# Side-chain choices in a nanobody against prefoldin subunit beta

The target was prefoldin subunit beta from Thermofilaceae: MSVDQQTIAKYQQTLEELRAVTLSIQQYRGRLLEIERTLKALEQSQGGFVYRSMGNILIQTPREEVMKELNSEKELLQLRLEEFTKREKLLRERLASLEKQLRSALPTSSGAG

The starting binder was a nanobody (VHH) of 124 residues: ELQLVESGGGLVQAGGSLTVSCAASGRTISDSALGWSRQAPGKERELVAGIASSGTTKYADSVKGRFTISRDNAKNTLYLQMNSLKPEDTAMYYCAALARIGKVGGSGKQRLYWGQGTQVTVSG

Structure prediction before any mutation:
């Protein structure tokens, strides 16, 4: 297999990974916004308990416990989002590099390697 | 189902060191964001350390420089090395995992899993 075929394959693989990472970032941001909205609603609530969905059942849970769990999820989700944002940047830089290689490479790849 | 079991807690003198562990079972945690939270009586639960699947770490200011989070994906285990312990570090320490549920790359839906905790008591 030629170097050009390997570079094209790497370019396509990088595009697929970038698409997956971008979708994940959107989903994580959506969940983060959902958490922030829920925390705001809980802060405005006067009750000591809320109901949380556990599959098909609702379980009465202390409001403070739910808020603590949501804050912990928020922190871990922010860490994951930072990781994926860095990965997105690296994938975009790699695509740019691979695109340069493809544009500068002639159909004859034997001299490159 | 993912299950998390902490161990290694105990009584330690101020200035001492302790390592707590979190063994995961039921599924791998290699693609999860992991963390340690602690809760002392009368205080809010606090995430003291987090570690991404990439190995990137994050620490609360109260423990930075003293605590080290690490993961061993081959053993499906999360660790927290605690050095220079202070009485204010006394708390129940909980392992946390933010893990994807459902198909890879699909919904992106995630679930937060907790262990039951391990007690760390720092005296003196």
């Amino acid at each position: 297999m030629s170097v050009d075929q390997q570079t094209i394959a790497k370019y396509q693989q990088t595009l697929e990974e970038l698409r997956a990472v971008t979708l994940s970032i959107q989903q994580y941001r959506g969940r983060l916004l959902e958490i922030e909205r829920t925390l705001k609603a809980l802060e405005q609530s006067q009750g000591g308990f809320v109901y949380r969905s556990m599959g098909n059942i609702l379980i009465q849970t202390p409001r403070e416990e739910v808020m603590k769990e949501l804050n912990s999820e928020k922190e871990l989700l922010q860490l994951r989002l930072e990781e994926f944002t860095k990965r997105e940047k690296l994938l975009r830089e790699r695509l740019a590099s691979l695109e340069k290689q493809l544009r500068s490479a002639l159909p004859t790849s034997s001299g490159a390697g | 189902e993912l299950q998390l079991v902490e161990s290694g807690g105990g009584l330690v003198q101020a200035g001492g060191s302790l390592t707590v562990s979190c063994a995961a079972s039921g599924r791998t945690i290699s693609d999860s964001a992991l963390g340690w939270s602690r809760q002392a009586p009368g205080k809010e639960r606090e995430l003291v350390a987090g570690i991404a699947s990439s190995g990137t770490t994050k620490y609360a200011d109260s423990v930075k420089g003293r605590f080290t989070i690490s993961r061993d994906n081959a053993k499906n285990t999360l660790y927290l090395q605690m050095n220079s312990l202070k009485p204010e570090d006394t708390a129940m320490y909980y392992c946390a995992a933010l893990a994807r549920i459902g198909k890879v790359g699909g919904s992106g839906k995630q679930r937060l899993y907790w262990g039951q905790g391990t007690q760390v008591t720092v005296s003196g």

The site lay on two helical stretches of the target. One contributed S24, Q27 and Y28. The other ran from K68 to K86, with the leucines L76, L77 and L79 set among mostly charged residues, including E69, E73, E75, R80, E82 and E83.

Binding was never measured, and every structure and outcome described here was computed. Residues are numbered sequentially along each chain, without an antibody numbering scheme. Each mutant carried one substitution and was compared with the parent sequence, meaning the best design up to that point. Only a predicted improvement replaced the parent.

## CDR1 and CDR2 at the target's leucine patch

The substitution A33→V was made in CDR1 of the starting binder, which could not be placed reliably on the target, so the alanine had no assignable contacts. The mutant was predicted to be affinity-enhancing and became the parent sequence. V33 packed against target L76, L79 and R80. Valine has two more methyl groups than alanine, and these probably filled space between the leucines and the aliphatic part of the arginine, giving the binder a defined seat.

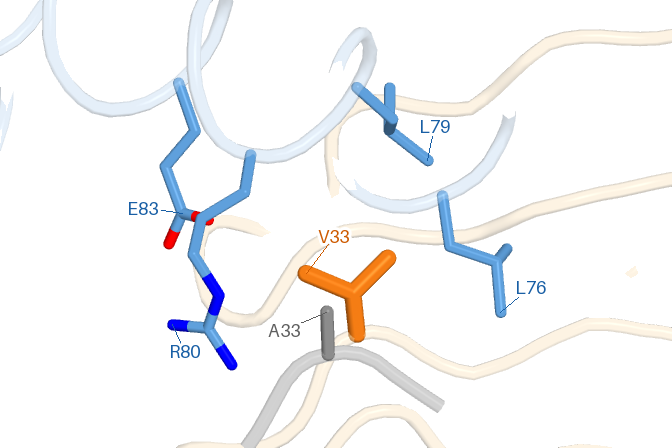
A33→V is shown with the old side chain in gray, the new one in orange, and target L76, L79, R80 and E83 in blue. The close-ups each come from a single predicted structure, whose polar contacts are dashed; the discussion ignores those that don't recur across predictions.

In CDR2, T56→Y replaced a threonine that grazed target L79 and K86. Relative to the parent sequence, it did not appreciably alter the predicted association, and T56 stayed. The tyrosine lay against L79 and E82 and formed a hydrogen bond to E82. New contacts need not bring a net gain, and here the cost of accommodating a large, rigid ring may have offset them.

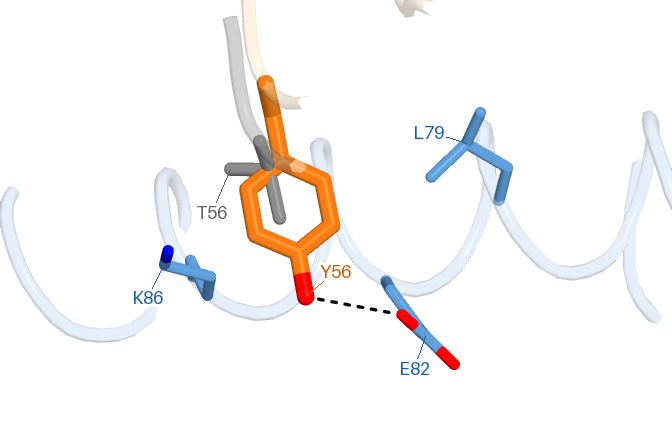
T56→Y is shown with target L79, E82 and K86.

A52→K changed a CDR2 alanine that sat against target L79 and E83. With this substitution, the binder's modelled hold on the target loosened greatly, and the mutant was discarded. No reliable binding arrangement remained. A lysine near a glutamate might suggest a salt bridge, but the alanine was already close against the helix, and there was probably no room for a long, charged side chain.

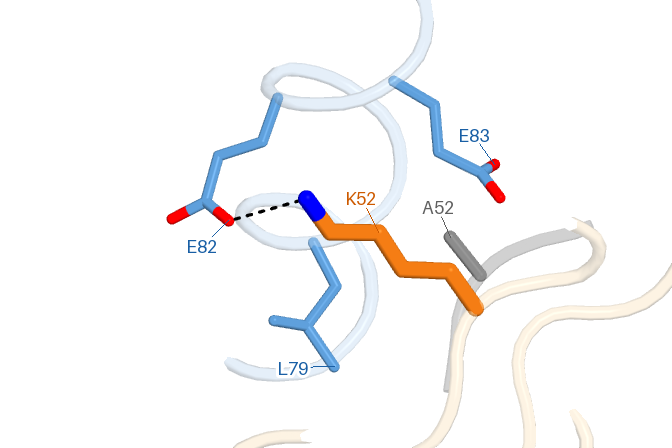
A52→K is shown with target L79, E82 and E83.

In CDR1, S32→M replaced a serine in slight contact with target R80. The prediction classed this mutant as affinity-neutral, and it was not kept. Methionine made only the same marginal contact, which suggested that its extra length found no useful target surface.

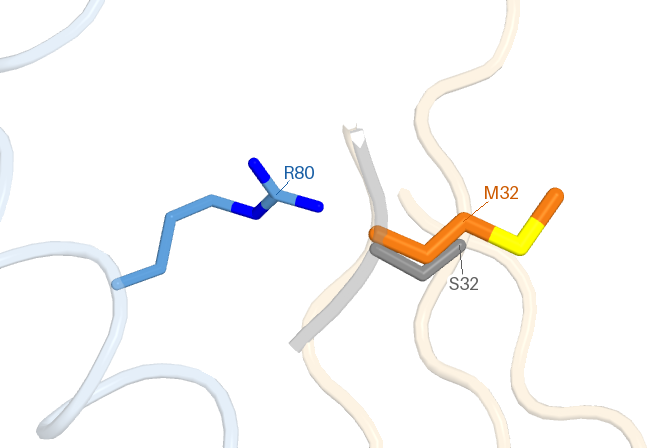
S32→M is shown beside target R80.

G50→F put an aromatic ring on a CDR2 glycine that just reached target L79. Relative to the parent sequence, it severely weakened the predicted association, so G50 was retained. The mutant could no longer be positioned with confidence. The light contact of a glycine does not necessarily signal an empty pocket: the lack of a side chain may have been what let the target helix come so close.

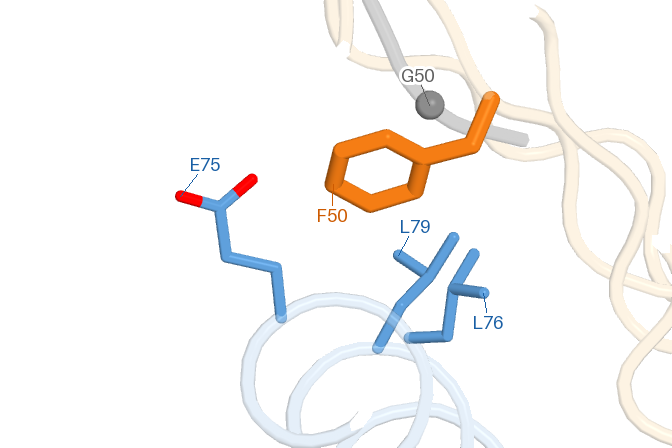
G50→F is shown with target E75, L76 and L79.

L34→G removed the side chain from a CDR1 residue that brushed target L76. The computed hold on the target was essentially unchanged, and the parent sequence stood. Glycine brushed L76 too, so the leucine side chain apparently contributed little directly to the interface.

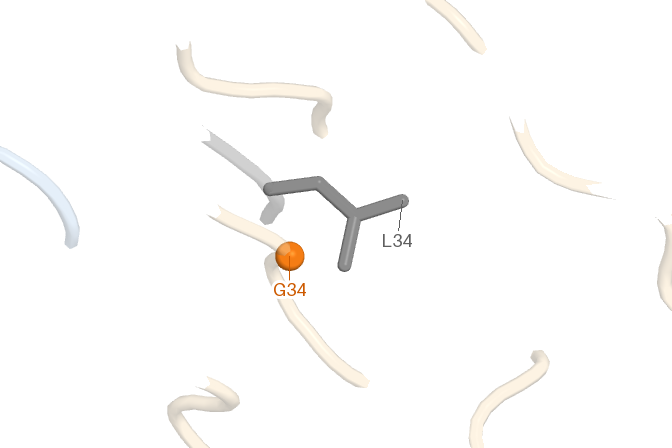
L34→G is shown, with no target residue near enough to be drawn.

At the same position, L34→K exchanged that leucine, with its faint contact to target L76, for a charged residue. This mutant was classed as affinity-reducing in the prediction and was set aside. K34 still grazed L76, but two hydrogen bonds to target R80 disappeared, one from the backbone of binder L98 and one from binder Q110. Since glycine had been tolerated, the likely problem was the arrival of lysine. This position usually faces into the nanobody fold, where a charge could have disturbed the neighboring CDR3.

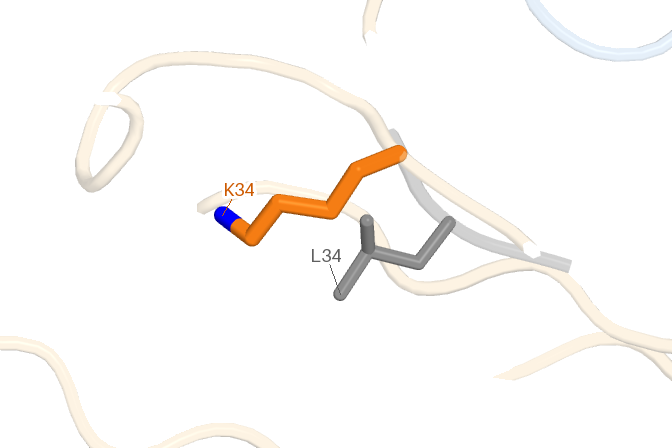
L34→K is shown, with no target residue within drawing distance.

I51→F enlarged a CDR2 residue that made only glancing contact with target L79. Relative to the parent sequence, it left the modelled association about the same and was not adopted. Phenylalanine engaged L79 no more than isoleucine had. Side chains alternate in direction along a strand, so position 51 probably faced away from the helix that its neighbors 50 and 52 confronted.

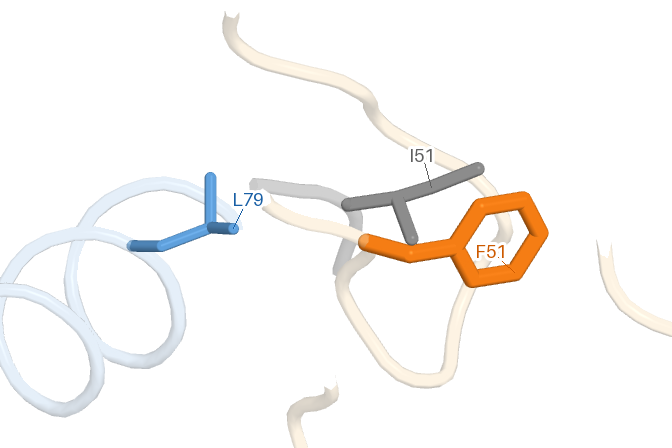
I51→F is shown with target L79.

## CDR3 and the margins of the interface

S107→T added a methyl group to a CDR3 serine at the fringe of target Q27. With this substitution, the predicted hold neither tightened nor loosened, and serine remained. Threonine also only skimmed Q27, as might be expected of a conservative change at a peripheral position.

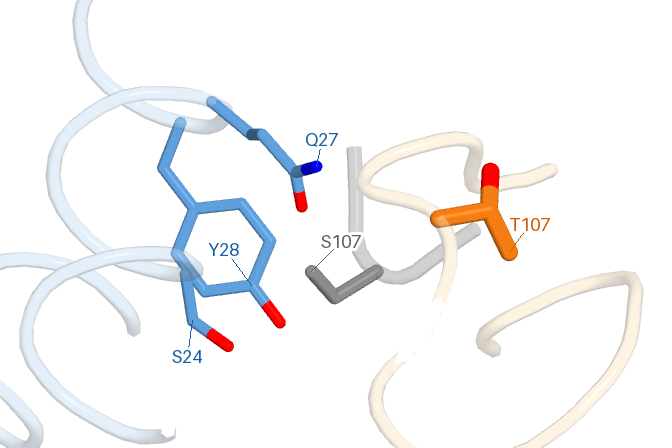
S107→T is shown with target S24, Q27 and Y28.

G108→M gave a long, flexible side chain to a CDR3 glycine that lightly touched target Q27 and Y28. The mutant was computed to be affinity-neutral and was not carried forward. Methionine remained in loose contact with the same two residues, while binder R100 came close to the similarly charged target R80. The added hydrophobic surface apparently did not settle against the helix.

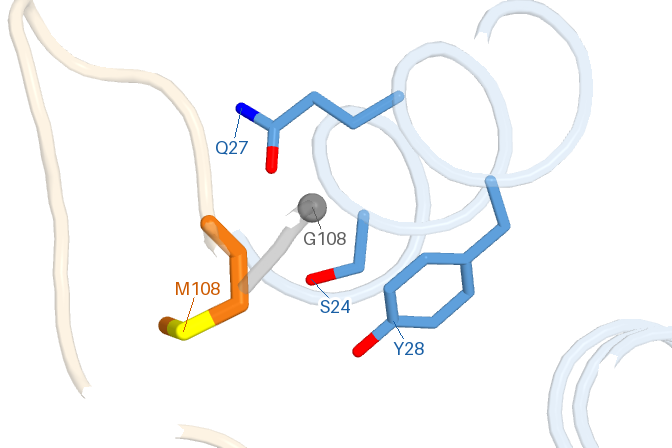
G108→M is shown with target S24, Q27 and Y28.

Back in CDR1, D31→W replaced an aspartate whose backbone formed a hydrogen bond with target R80. Relative to the parent sequence, it weakened the predicted association, and D31 was kept. The backbone bond survived with tryptophan, so the contacts did not explain the decline. Losing a negative charge in the vicinity of R80, or exposing a large ring to solvent, may have played a part.

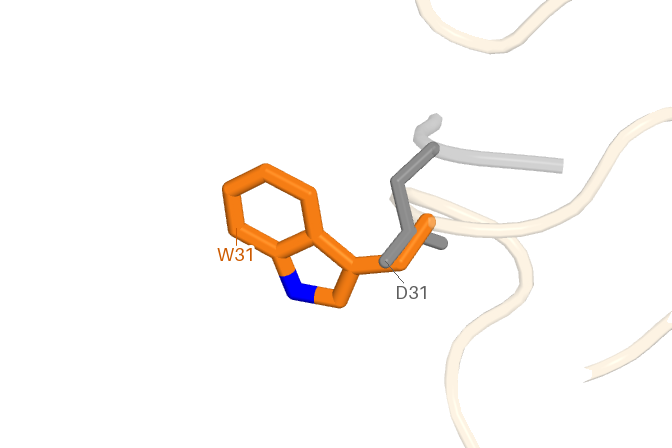
D31→W is shown, with no target residue close enough to appear.

K109→Y altered a CDR3 lysine that had no consistent contact with the target. The binder's modelled hold was effectively unchanged, and the parent sequence was retained. Tyrosine found no lasting partner either, probably because this position faced solvent.

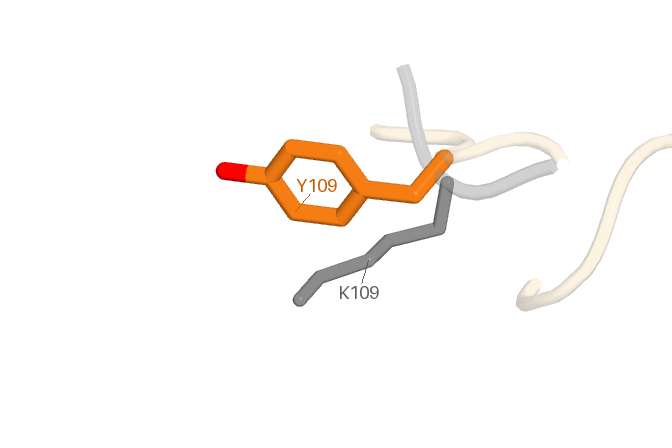
K109→Y is shown without target residues, none being close enough to draw.

I51→T placed a smaller, polar residue at the CDR2 position where isoleucine grazed target L79. Its predicted classification was affinity-neutral, and I51 stayed. Threonine kept the same slight contact. Taken with the phenylalanine mutant, this suggested that the interface was fairly indifferent to both size and polarity here.

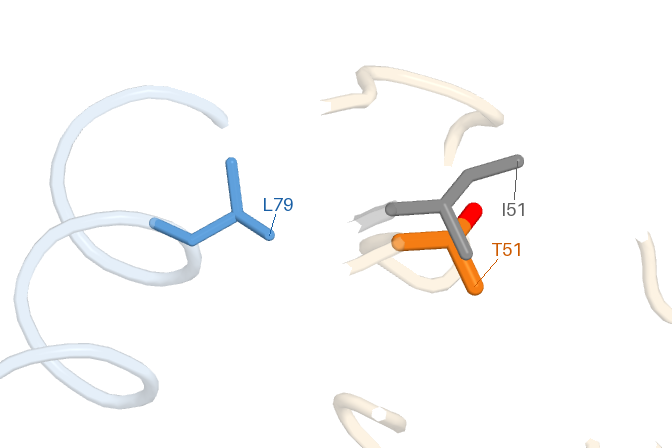
I51→T is shown with target L79.

G108→I introduced a branched side chain in place of the CDR3 glycine that skimmed target Q27 and Y28. Relative to the parent sequence, it strengthened the predicted association, and I108 joined V33 in the new parent. Isoleucine packed against target S24. Binder R100 again approached target R80, but this had also happened with methionine and was unlikely to account for the gain. Isoleucine branches close to the backbone and has fewer conformations than methionine, which may have let it make a compact contact that the flexible chain had missed.

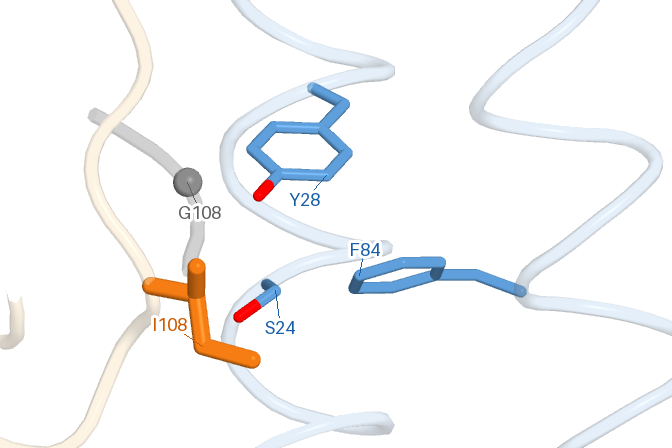
G108→I is shown with target S24, Y28 and F84, with the old binder superimposed on the new pose.

## CDR2 and CDR3 along the charged helix

T56→L replaced the CDR2 threonine, which in this parent only brushed target K86. With this substitution, the binder's predicted hold tightened, and L56 was carried forward. Leucine packed against target L79, E82 and E83, and farther along the helix binder W114 gained a hydrogen bond to target E69. Glutamates have nonpolar methylene groups beneath their charged tips, and leucine probably fitted the surface these formed with L79. Tyrosine may have matched that surface less well, although it had been tested in a different parent.

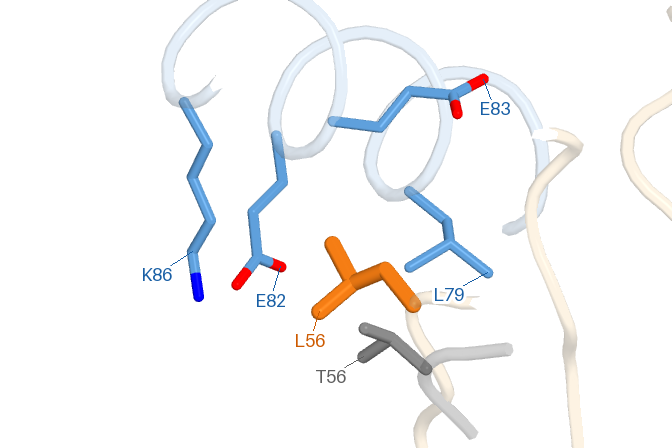
T56→L is shown with target L79, E82, E83 and K86.

R100→D reversed the charge of a CDR3 arginine in marginal contact with target R80. The mutant was predicted to be affinity-neutral, so R100 remained. The aspartate lay against target Y28 and formed a hydrogen bond to it. Binder S53 gained a hydrogen bond to target R80, and binder L98 gained packing against target E73 but lost its backbone bond to R80. Binder I108 lost both its packing against target S24 and its backbone bond to target Q27. Removing a positive charge near R80 thus seemed to rearrange the interface, with gains and losses roughly cancelling.

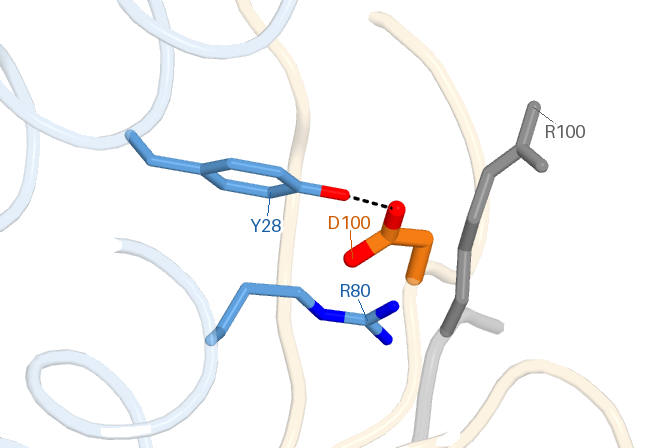
R100→D is shown with target Y28 and R80.

L56→E put a carboxylate where the CDR2 leucine rested on target L79, E82 and E83. Relative to the parent sequence, it greatly weakened the computed association, and leucine was retained. E56 formed a salt bridge with target K86 but also lay close to the negative charge of E82. The leucine's packing was gone, as was the bond from binder W114 to target E69. The ion pair probably could not repay both the repulsion and the loss of nonpolar contact.

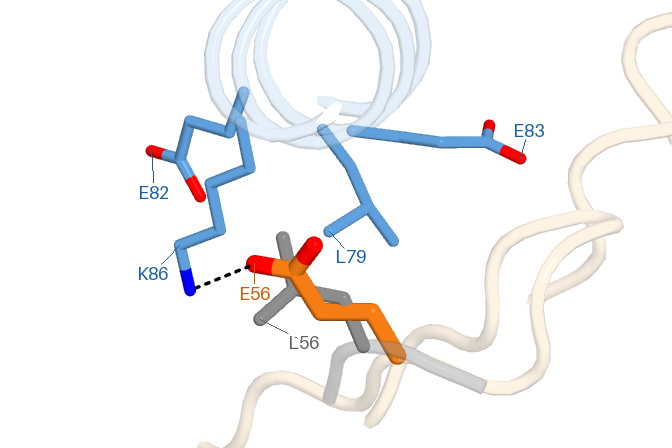
L56→E is shown with target L79, E82, E83 and K86.

In CDR3, L112→R replaced a leucine that lay against target S72 and E73. With this substitution, the modelled hold loosened, and the mutant was not kept. Arginine packed against target E69 and E73, made a hydrogen bond to the E69 backbone and formed a salt bridge with E73. However, it also came near the target's own R31 and R52. Elsewhere, binder L47 lost its packing with target L76, binder I108 its packing with target Y28, and binder W114 its bond to target E69. Repulsion and a shift in the binder's seating probably outweighed the local gains.

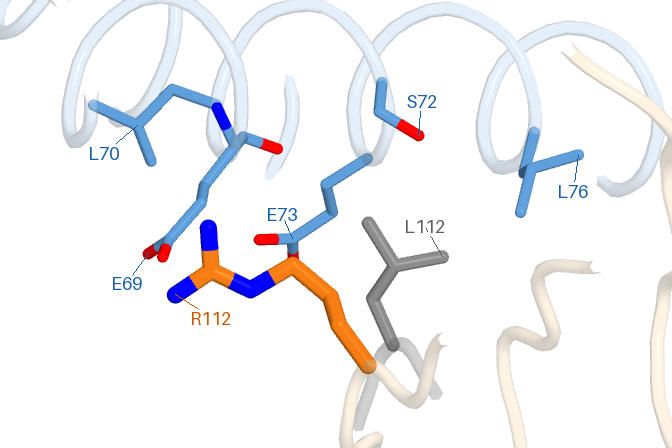
L112→R is shown with target E69, L70, S72, E73 and L76.

## The interface as a whole

The best design of the series combined A33→V, T56→L and G108→I. It had a confidently modelled interface and was predicted to bind far better than the starting sequence.

Its sequence was: ELQLVESGGGLVQAGGSLTVSCAASGRTISDSVLGWSRQAPGKERELVAGIASSGLTKYADSVKGRFTISRDNAKNTLYLQMNSLKPEDTAMYYCAALARIGKVGGSIKQRLYWGQGTQVTVSG

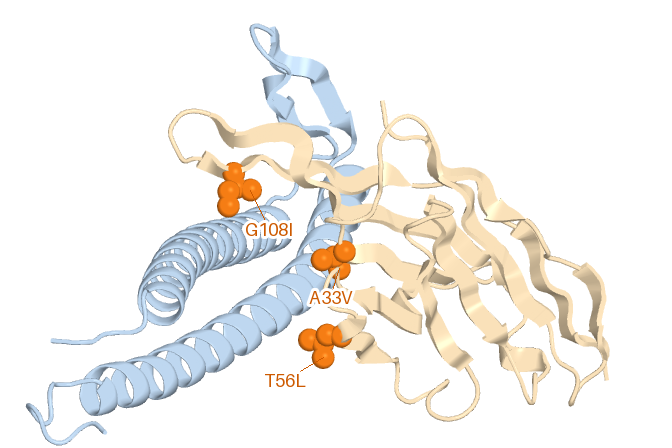
The whole final complex is shown with the target in pale blue, the binder in pale orange, and the substituted side chains V33, L56 and I108 as orange spheres.

The predictions favored a nonpolar center over the target's leucines. Binder V33 covered L76 and L79, supported by binder L47 and L98 at L76 and by binder A52, L56 and K58 at L79. Polar contacts surrounded this center. Target R80 formed hydrogen bonds with binder Q110 and the backbones of D31 and L98, while target E83 bonded to binder S53 and S54. Toward the other end of that helix, binder L112 and W114 engaged target E69, S72 and E73. On the second helix, binder I108 ultimately packed against S24, Q27 and Y28, and the backbones of binder G106 and I108 bonded to Q27.

For this target, the predictions favored branched aliphatic side chains in the binder: valine at 33, leucine at 56 and 112, and isoleucine at 108. They also favored keeping the small residues at 50 and 52 and the aspartate at 31, whereas the changes tried at 32, 51, 100, 107 and 109 made little difference. The choices to avoid, by the same predictions, were large side chains at 50 or 52, lysine at 34, tryptophan at 31, and charged replacements for the leucines at 56 and 112, where a new salt bridge came with a like charge nearby and the loss of contacts elsewhere.